Q: The target is a bacterial helix-turn-helix transcriptional regulator: MTDTVRDIFLAFVRVHILYHAAHERIFGAGMAEELGRHGYTLSPGTLYPLLHRLELEGLLVSESEVVGGKVRKYYVATDRGREVLAEIRPKLSELVGEALPHEPNAAARTKSSRTTRR

The starting nanobody, numbered sequentially along its chain, is: QVQLVESGGGVVQPGRSLRLSCAASGSLSSNTIMGWYRQAPGKQRELVASIFSSGDERNYADSVKGRFTISRDNSKNTMYLQMNSLKPEDTAVYYCYAFEFDSSGKYFSDDYEYWGQGTQVTVSS

In silico complex, binder last:
Amino acid sequence: MTDTVRDIFLAFVRVHILYHAAHERIFGAGMAEELGRHGYTLSPGTLYPLLHRLELEGLLVSESEVVGGKVRKYYVATDRGREVLAEIRPKLSELVGEALPHEPNAAARTKSSRTTRR
Amino acid sequence: QVQLVESGGGVVQPGRSLRLSCAASGSLSSNTIMGWYRQAPGKQRELVASIFSSGDERNYADSVKGRFTISRDNSKNTMYLQMNSLKPEDTAVYYCYAFEFDSSGKYFSDDYEYWGQGTQVTVSS
């Protein structure tokens, strides 16, 4: 895997993390399992630093809780994290329209004003 | 079992410096994220600086970039936070934090989370 491809996939992983943290509490093992369903196999050495960086950037906030006798660190998206996710969505929509296989009406779709929804 | 002990807190005037230390009393593996949280009264705790064991990467919250420097001396099992140009907004209890993880990918557990007891930093004229 090239450095460019790896960087792109890790950016997608960050968006997945923000999305799930905006809708539910997440934790390391649960997020690893969810990412696996999307075809991303991340080691703890990759996933935990990603989560801590998102917290340090103010996009996530964490709390620790005892669950079944074990300490578990939970993350939820902050208001800033939700804003970032909202900023990403129109750019993601535009990218999907260009990057996915051509459809019969691709020219008609590119002529409409879909680059920004806010 | 690992215990984290902070020191170096105190009361200082704005614009001055403090250096916080965090000594670990046991062995931490090379798969460890260390950092500093702070919590001001009535606010959520916030991660302000972290240092990652792989590649010695150091990261900072925007509120402290350019003023705070995190470092680690592995031979002394000690982490430091150099806090320069302190502001009243930096007033908080500062907690040393370590997160040790299993690199095998078999267990994603927060059982390896370690916290210090906290040291007060007060910036007041």
């Amino acid at each position: 895997m090239t450095d460019t491809v790896r960087d792109i996939f890790l950016a997608f992983v960050r968006v997945h993390i923000l999305y799930h943290a905006a809708h539910e509490r997440i934790f390391g093992a649960g997020m690893a399992e969810e990412l696996g369903r999307h075809g991303y196999t991340l080691s703890p050495g990759t996933l935990y630093p990603l989560l801590h960086r998102l917290e340090l950037e103010g996009l996530l906030v964490s709390e620790s809780e005892v669950v079944g006798g074990k300490v578990r660190k939970y993350y939820v998206a902050t208001d800033r994290g939700r804003e970032v996710l909202a900023e990403i969505r129109p750019k993601l929509s535009e990218l999907v329209g260009e990057a996915l296989p051509h459809e019969p009406n691709a020219a008609a779709r590119t002529k409409s004003s879909r680059t920004t929804r806010r | 079992q690992v215990q984290l002990v902070e020191s170096g807190g105190g009361v200082v005037q704005p614009g001055r410096s403090l250096r916080l230390s965090c000594a670990a009393s046991g062995s931490l593996s090379s798969n460890t994220i260390m950092g500093w949280y702070r919590q001001a009264p009535g606010k959520q705790r916030e991660l302000v600086a972290s240092i990652f064991s792989s590649g010695d990467e150091r990261n900072y919250a925007d509120s402290v970039k350019g003023r705070f420097t995190i470092s680690r001396d592995n031979s002394k099992n000690t982490m430091y936070l150099q806090m320069n140009s302190l502001k009243p907004e930096d007033t908080a209890v500062y907690y040393c934090y370590a997160f040790e993880f299993d690199s095998s990918g078999k267990y994603f557990s927060d059982d390896y989370e370690y916290w210090g007891q906290g040291t007060q930093v007060t910036v007041s004229s």

A: All structures and binding outcomes here are computed, not measured.

Q: With that nanobody as the template, what about glutamine in place of Asn59 and phenylalanine in place of Tyr97? Asn59, in CDR2, grazes target Arg53 and Leu56. Tyr97, in CDR3, hydrogen-bonds to target His52 and Lys73.

A: The pair is expected to hurt. Gln59 rests on target Leu56 and Phe97 stays against target His52, but the hydrogen bonds go with the hydroxyl, a plausible cost. Binder Phe99 also leaves that histidine.

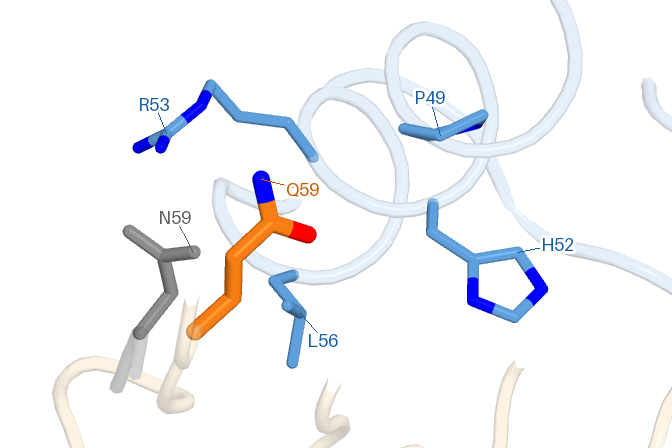
Glutamine in place of Asn59 near target Arg53 and Leu56, with old side chains gray, new ones orange and target residues blue. These views use one predicted model apiece and draw its polar contacts as dashes; only those that persist from model to model count as bonds in the text.

Q: What about tryptophan in place of Phe101, aspartate in place of Gly105 and aspartate in place of Glu113, all in CDR3? Phe101 covers target Pro44, Gly45 and Tyr48, and Gly105 brushes that proline. Glu113 hydrogen-bonds to target Ser64 and forms a salt bridge with target Lys73.

A: This mutant scores below the template. Trp101 and Asp105 keep the old contacts. Asp113 holds target Ser64 and meets Val71 but loses the salt bridge, perhaps because it is too short.

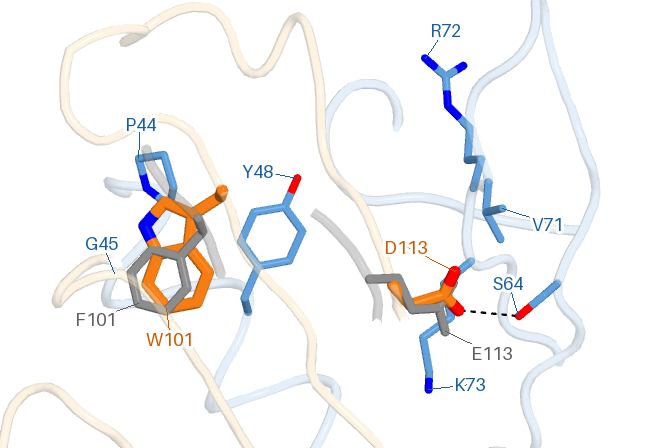
Tryptophan in place of Phe101 and aspartate in place of Glu113, with target Pro44, Tyr48, Ser64 and Lys73.

Q: And methionine in place of Phe108, with tyrosine in place of Asp110? Phe108, in CDR3, nestles among target Gly28, Ala29, Ala32, Ser43, Pro44, Leu47 and Tyr48. Asp110 skims target Arg72.

A: By the model, this mutant is far less likely to bind, and it has no reliable placement. A flexible methionine may fill that largely nonpolar pocket less well than a flat ring, though Tyr110 could share the blame.

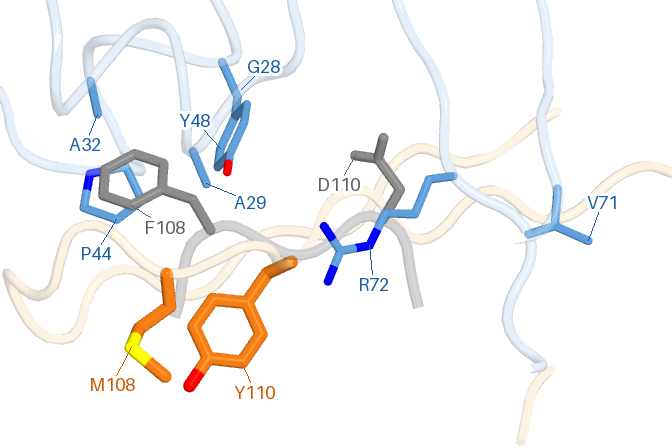
Methionine in place of Phe108 and tyrosine in place of Asp110, with target Ala29, Pro44, Tyr48 and Arg72.

Q: What of serine in place of Asp110, beside target Arg72, and aspartate in place of Glu113, the partner of target Ser64 and Lys73?

A: These are predicted to be very harmful, leaving the binding position uncertain. Removing one acid and shortening another may weaken the attraction to the target's basic strand.

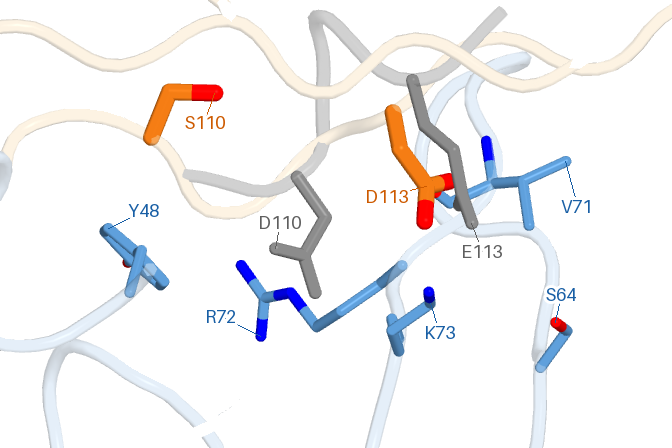
Serine in place of Asp110 and aspartate in place of Glu113, with target Ser64, Arg72 and Lys73.

Q: Suppose aspartate in place of Glu113 comes with lysine in place of Asp111, which lightly touches target Val71?

A: The mutant scores far below the template, with no dependable complex. Lys111 brings positive charge toward target Arg72 and Lys73, possibly compounding the shorter reach of Asp113.

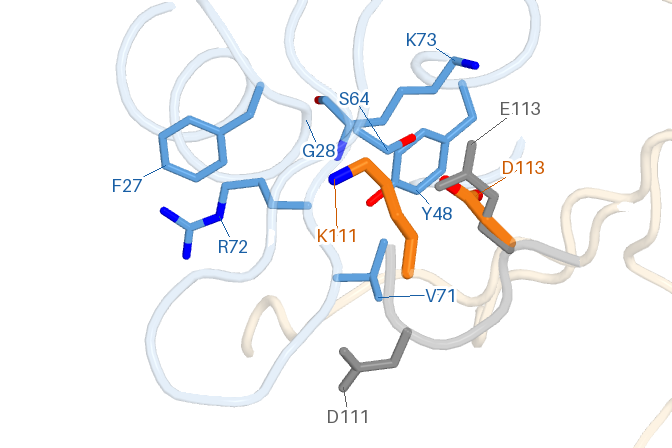
Lysine in place of Asp111 and aspartate in place of Glu113, overlaid on the template's pose near target Val71, Arg72 and Lys73.

Q: How about glutamine in place of Phe101, which lies over target Pro44, Gly45 and Tyr48, and threonine in place of Glu113, which pairs with target Lys73?

A: They are expected to hurt badly, and the model cannot settle the binder's position. An aromatic ring and a charge disappear together, and either might matter.

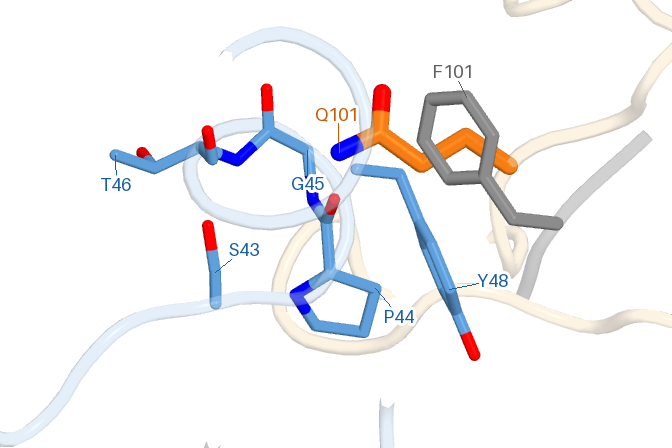
Glutamine in place of Phe101, overlaid on the template's pose near target Pro44, Gly45 and Tyr48.

Q: What about leucine in place of Ile33, serine in place of Asn59 and leucine in place of Asp111? Ile33, in CDR1, sits against target Tyr48, Pro49 and His52. Asn59 grazes target Arg53 and Leu56, and Asp111 target Val71.

A: The combination is predicted to be very harmful and yields no trustworthy arrangement. Isoleucine's shape may suit that helix face, but the lost acid at 111 is another candidate.

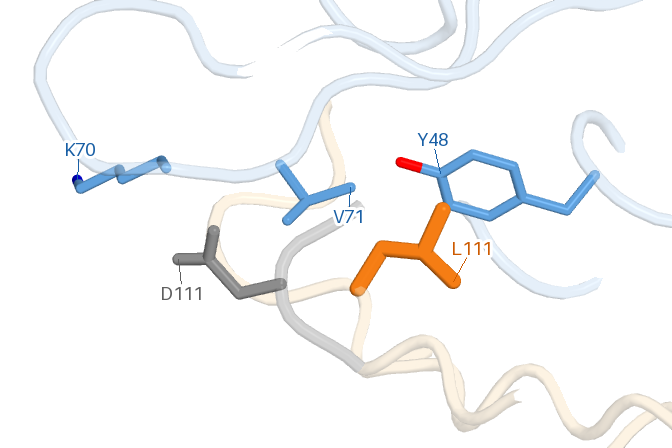
Leucine in place of Asp111, overlaid on the template's pose near target Tyr48, Lys70 and Val71.

Q: And leucine in place of Met34, with lysine in place of Tyr107? Met34, in CDR1, has no lasting target contact, while Tyr107 brushes target Pro44.

A: This mutant is more likely to bind, by the model, and becomes the template. Leu34 stays off the target and Lys107 just brushes the same proline, so their contacts do not explain the gain.

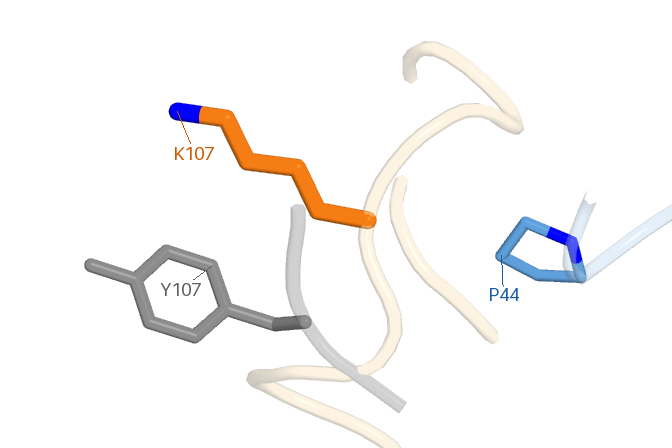
Lysine in place of Tyr107 beside target Pro44.

Q: What about alanine in place of Ser103 and glutamate in place of Asp111? Ser103 has no steady partner. In this template, Asp111 leans on target Tyr48 and hydrogen-bonds to it.

A: The pair is predicted to be harmless, scoring about level, and the template stays. Glu111 keeps the same interactions, while Ala103 makes no lasting contact. Either acid seems able to serve the tyrosine.

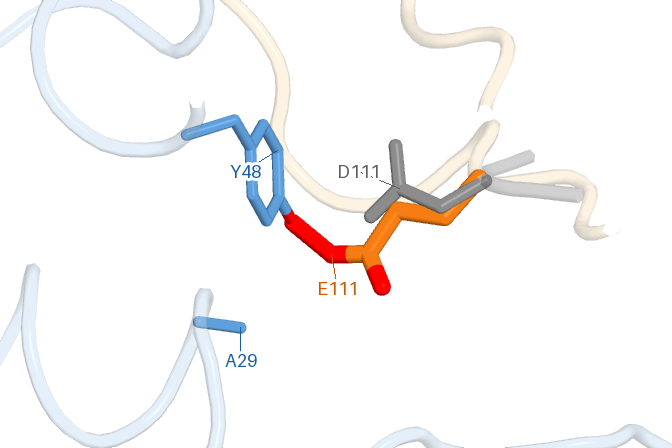
Glutamate in place of Asp111 near target Ala29 and Tyr48.

Q: What of tyrosine in place of Phe52 and serine in place of Tyr97? The binder's Phe52, in CDR2, lies against target His52 and Arg53. Tyr97 hydrogen-bonds to target His52 and Lys73.

A: This mutant scores far below the template. Tyr52 shifts to target Pro49, and Ser97 loses touch, probably too short for its hydroxyl to substitute. Binder Phe99 leaves target His52, while binder Tyr112 picks up target Lys70.

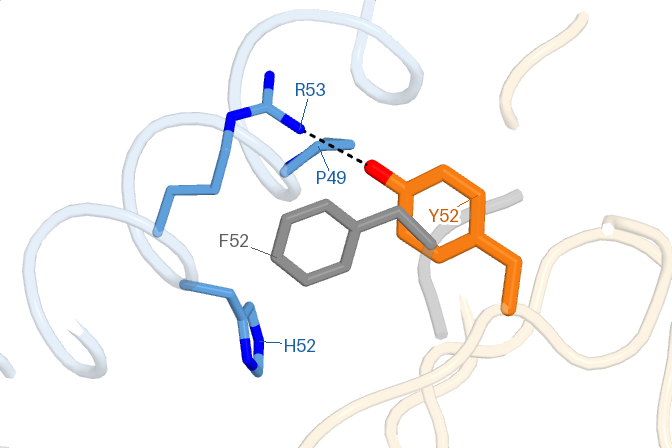
Tyrosine in place of Phe52 near target Pro49, His52 and Arg53.

Q: Suppose alanine in place of Ser103 and glutamate in place of Asp111 come with glycine in place of Lys106? Ser103 is free of the target, Asp111 bonds to target Tyr48, and Lys106 skims target Pro44.

A: Together they are expected to help, and this becomes the template. Ala103 now rests on target Pro44, with Gly106 grazing it and Ser43. Glu111 adds a hydrogen bond to the backbone of target Lys73, and binder Asp110 meets target Lys70. Binder Arg45 no longer sits near the like-charged Lys73, though Tyr97 lets go of target His52. Since the other two changes alone made little difference, glycine appears to tip the balance, perhaps by letting the loop resettle.

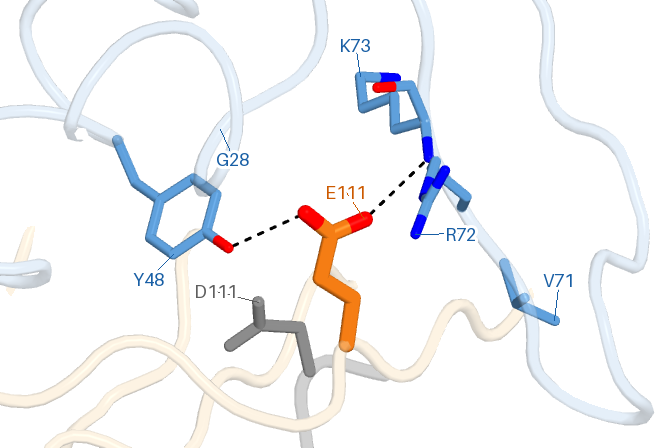
Glutamate in place of Asp111 near target Tyr48, Arg72 and Lys73.

Q: How about leucine in place of Phe52, tryptophan in place of Phe99 and serine in place of Asp110? Phe52 touches target Pro49, His52 and Arg53. Phe99 fits against target Tyr48, His52 and Lys73, and Asp110 now forms a salt bridge with target Lys70.

A: The model finds this mutant far less likely to bind and cannot place it with confidence. Lost ring contact, crowding by tryptophan and the missing charge could each contribute.

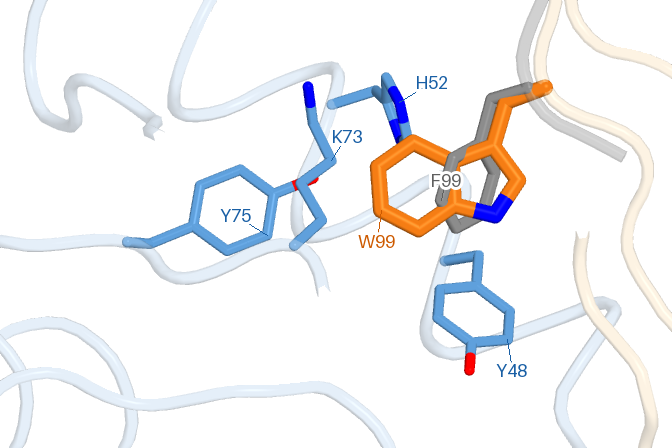
Tryptophan in place of Phe99, overlaid on the template's pose near target Tyr48, His52 and Lys73.

Q: And valine in place of Ser53, in CDR2, with glycine in place of Ser109, in CDR3? Neither serine steadily touches the target.

A: These are predicted to be helpful and join the template. Val53 remains off the target, and Gly109 just grazes target Tyr48. Elsewhere, binder Phe52 gains target Gly45 and binder Asn59 settles against target Arg53, suggesting an indirect effect through loop shape.

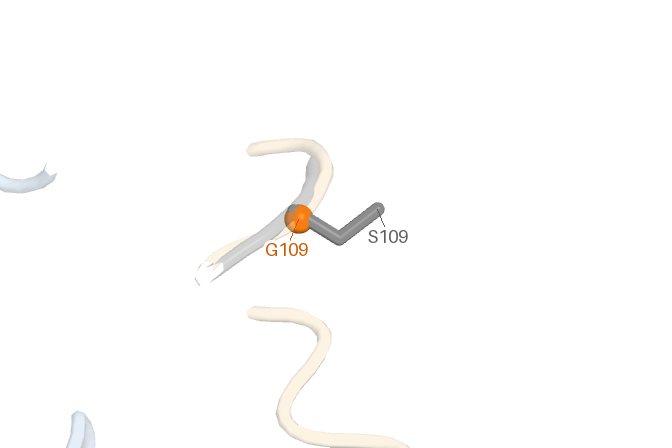
Glycine in place of Ser109, with no target residue close enough to draw.

Q: What about serine in place of Phe52, glutamine in place of Phe101 and proline in place of Glu111? Phe52 covers target Gly45 and Pro49, and Phe101 target Pro44, Gly45 and Tyr48. Glu111 hydrogen-bonds to target Tyr48 and the Lys73 backbone.

A: They are expected to hurt greatly, and no convincing complex emerges. Polar side chains probably cover the helix poorly, while proline cannot make glutamate's side-chain bonds.

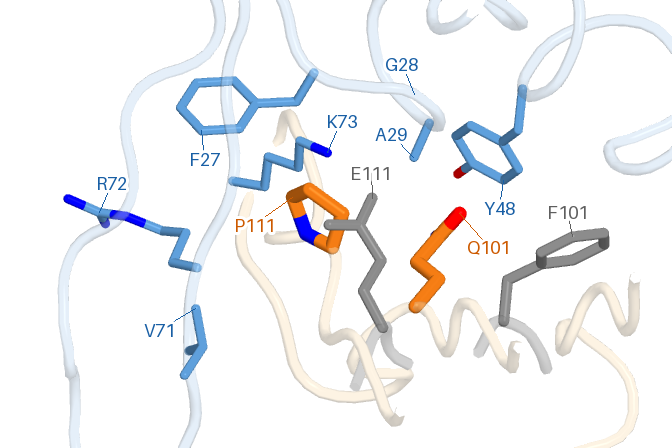
Proline in place of Glu111 and glutamine in place of Phe101, with target Tyr48 and Lys73.

Q: What of isoleucine in place of Phe99, which meets target Tyr48, His52 and Lys73, and glutamate in place of Phe108, which occupies the pocket around target Ala29, Ala32 and Leu47?

A: The mutant scores far below the template, its position unresolved. Burying a charge in that pocket is probably costly, and isoleucine lacks the flat face of the ring it replaces.

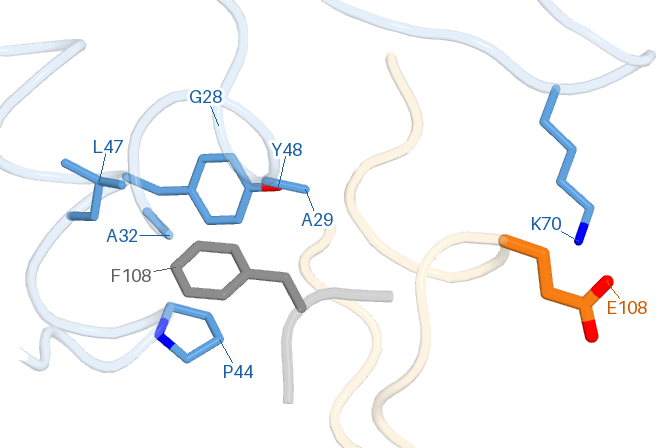
Glutamate in place of Phe108, overlaid on the template's pose near target Ala29, Ala32, Leu47 and Tyr48.

Q: How about methionine in place of Phe52, aspartate in place of Gly109 and arginine in place of Glu111? Phe52 rests on target Gly45 and Pro49, Gly109 skims target Tyr48, and Glu111 bonds to that tyrosine and the target's Lys73 backbone.

A: This set is predicted to be very harmful, with no reliable docking. Arginine reverses the charge beside a basic strand, as lysine did earlier, though losing the ring or the flexible glycine may also count.

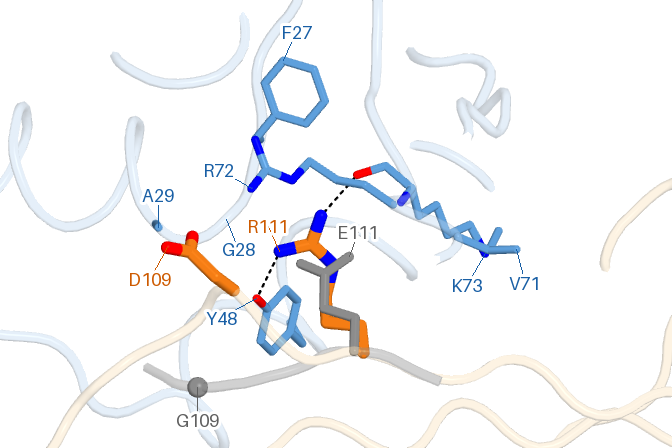
Arginine in place of Glu111 and aspartate in place of Gly109, with target Tyr48, Arg72 and Lys73.

Q: And valine in place of Tyr97, with phenylalanine in place of Glu113? Tyr97 hydrogen-bonds to target Lys73. Glu113 forms a salt bridge with that lysine and touches target Ser64 and Val71.

A: Binding is far less likely, by the model. Val97 loses contact, Phe113 merely leans on the lysine, and binder Tyr37 loses its hydrogen bond to it. Stripping the lysine of polar partners is the likely cost.

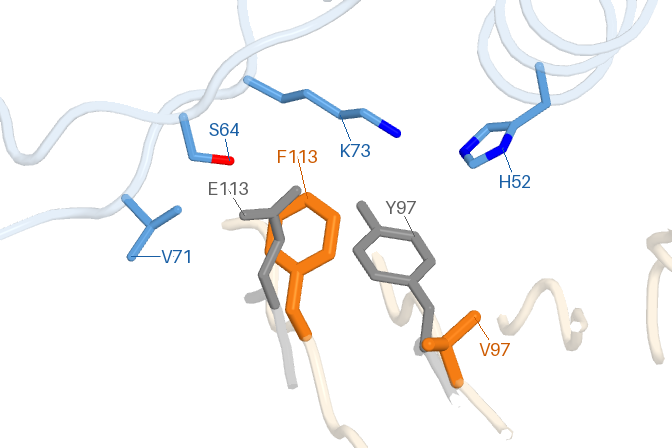
Phenylalanine in place of Glu113 and valine in place of Tyr97, with target His52, Ser64 and Lys73.

Q: What about phenylalanine in place of Ile33 and tryptophan in place of Phe99? Both present residues touch target Tyr48 and His52, with Ile33 also on target Pro49 and Phe99 on target Lys73.

A: The pair is expected to hurt severely, and the binder's placement is uncertain. Two larger side chains may overcrowd the same stretch of helix.

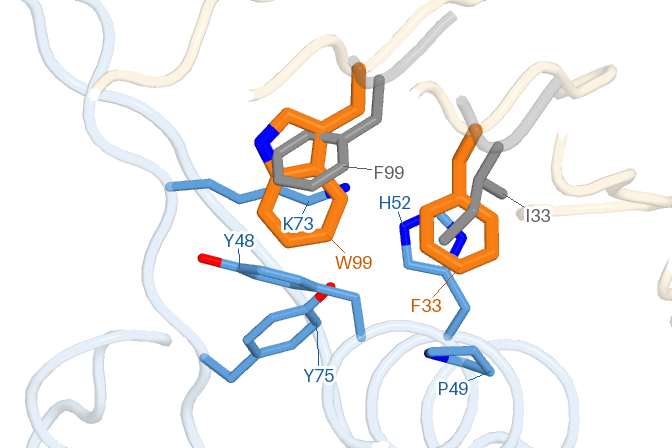
Phenylalanine in place of Ile33 and tryptophan in place of Phe99, with target Tyr48, Pro49 and His52.

Q: Which design comes out best, and what does this target want?

A: The best carries Leu34, Val53, Ala103, Gly106, Lys107, Gly109 and Glu111. It scores far above the start, with a confidently predicted interface: QVQLVESGGGVVQPGRSLRLSCAASGSLSSNTILGWYRQAPGKQRELVASIFVSGDERNYADSVKGRFTISRDNSKNTMYLQMNSLKPEDTAVYYCYAFEFDASGGKFGDEYEYWGQGTQVTVSS

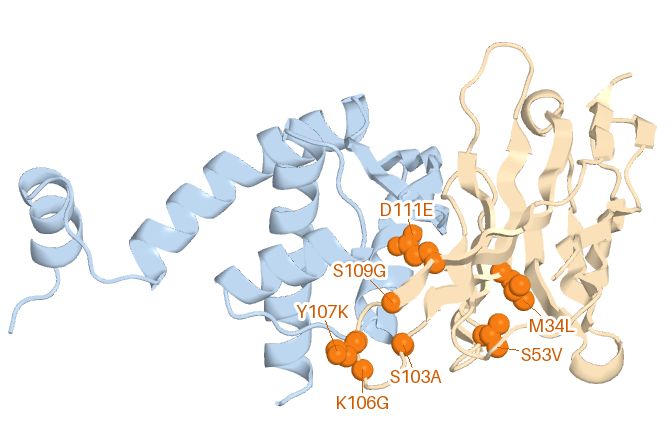
The final complex, with the target pale blue, the binder pale orange and side chains that differ from the start as orange spheres.

The predictions favor nonpolar cover for the target helix around Tyr48, supplied by the binder's Ile33, Phe52, Phe99 and Phe101, with Phe108 in the adjoining pocket. Target Lys73 appears to want polar partners with enough reach: binder Tyr37, Tyr97 and Glu113. Acids also suit binder position 110, opposite target Lys70, and position 111, beside target Tyr48. Framework Gln44 and Leu47 add contacts with target Val61 and Leu56, respectively, though neither is varied.

The predicted gains come with changes at or beyond the interface's edge, including glycines in CDR3. The predictions disfavor resizing the central nonpolar residues or making them polar, dropping the ring or hydroxyl at 97, shortening Glu113, and removing or reversing the CDR3 acids. Because every mutant combines changes, these preferences for single positions remain inferences.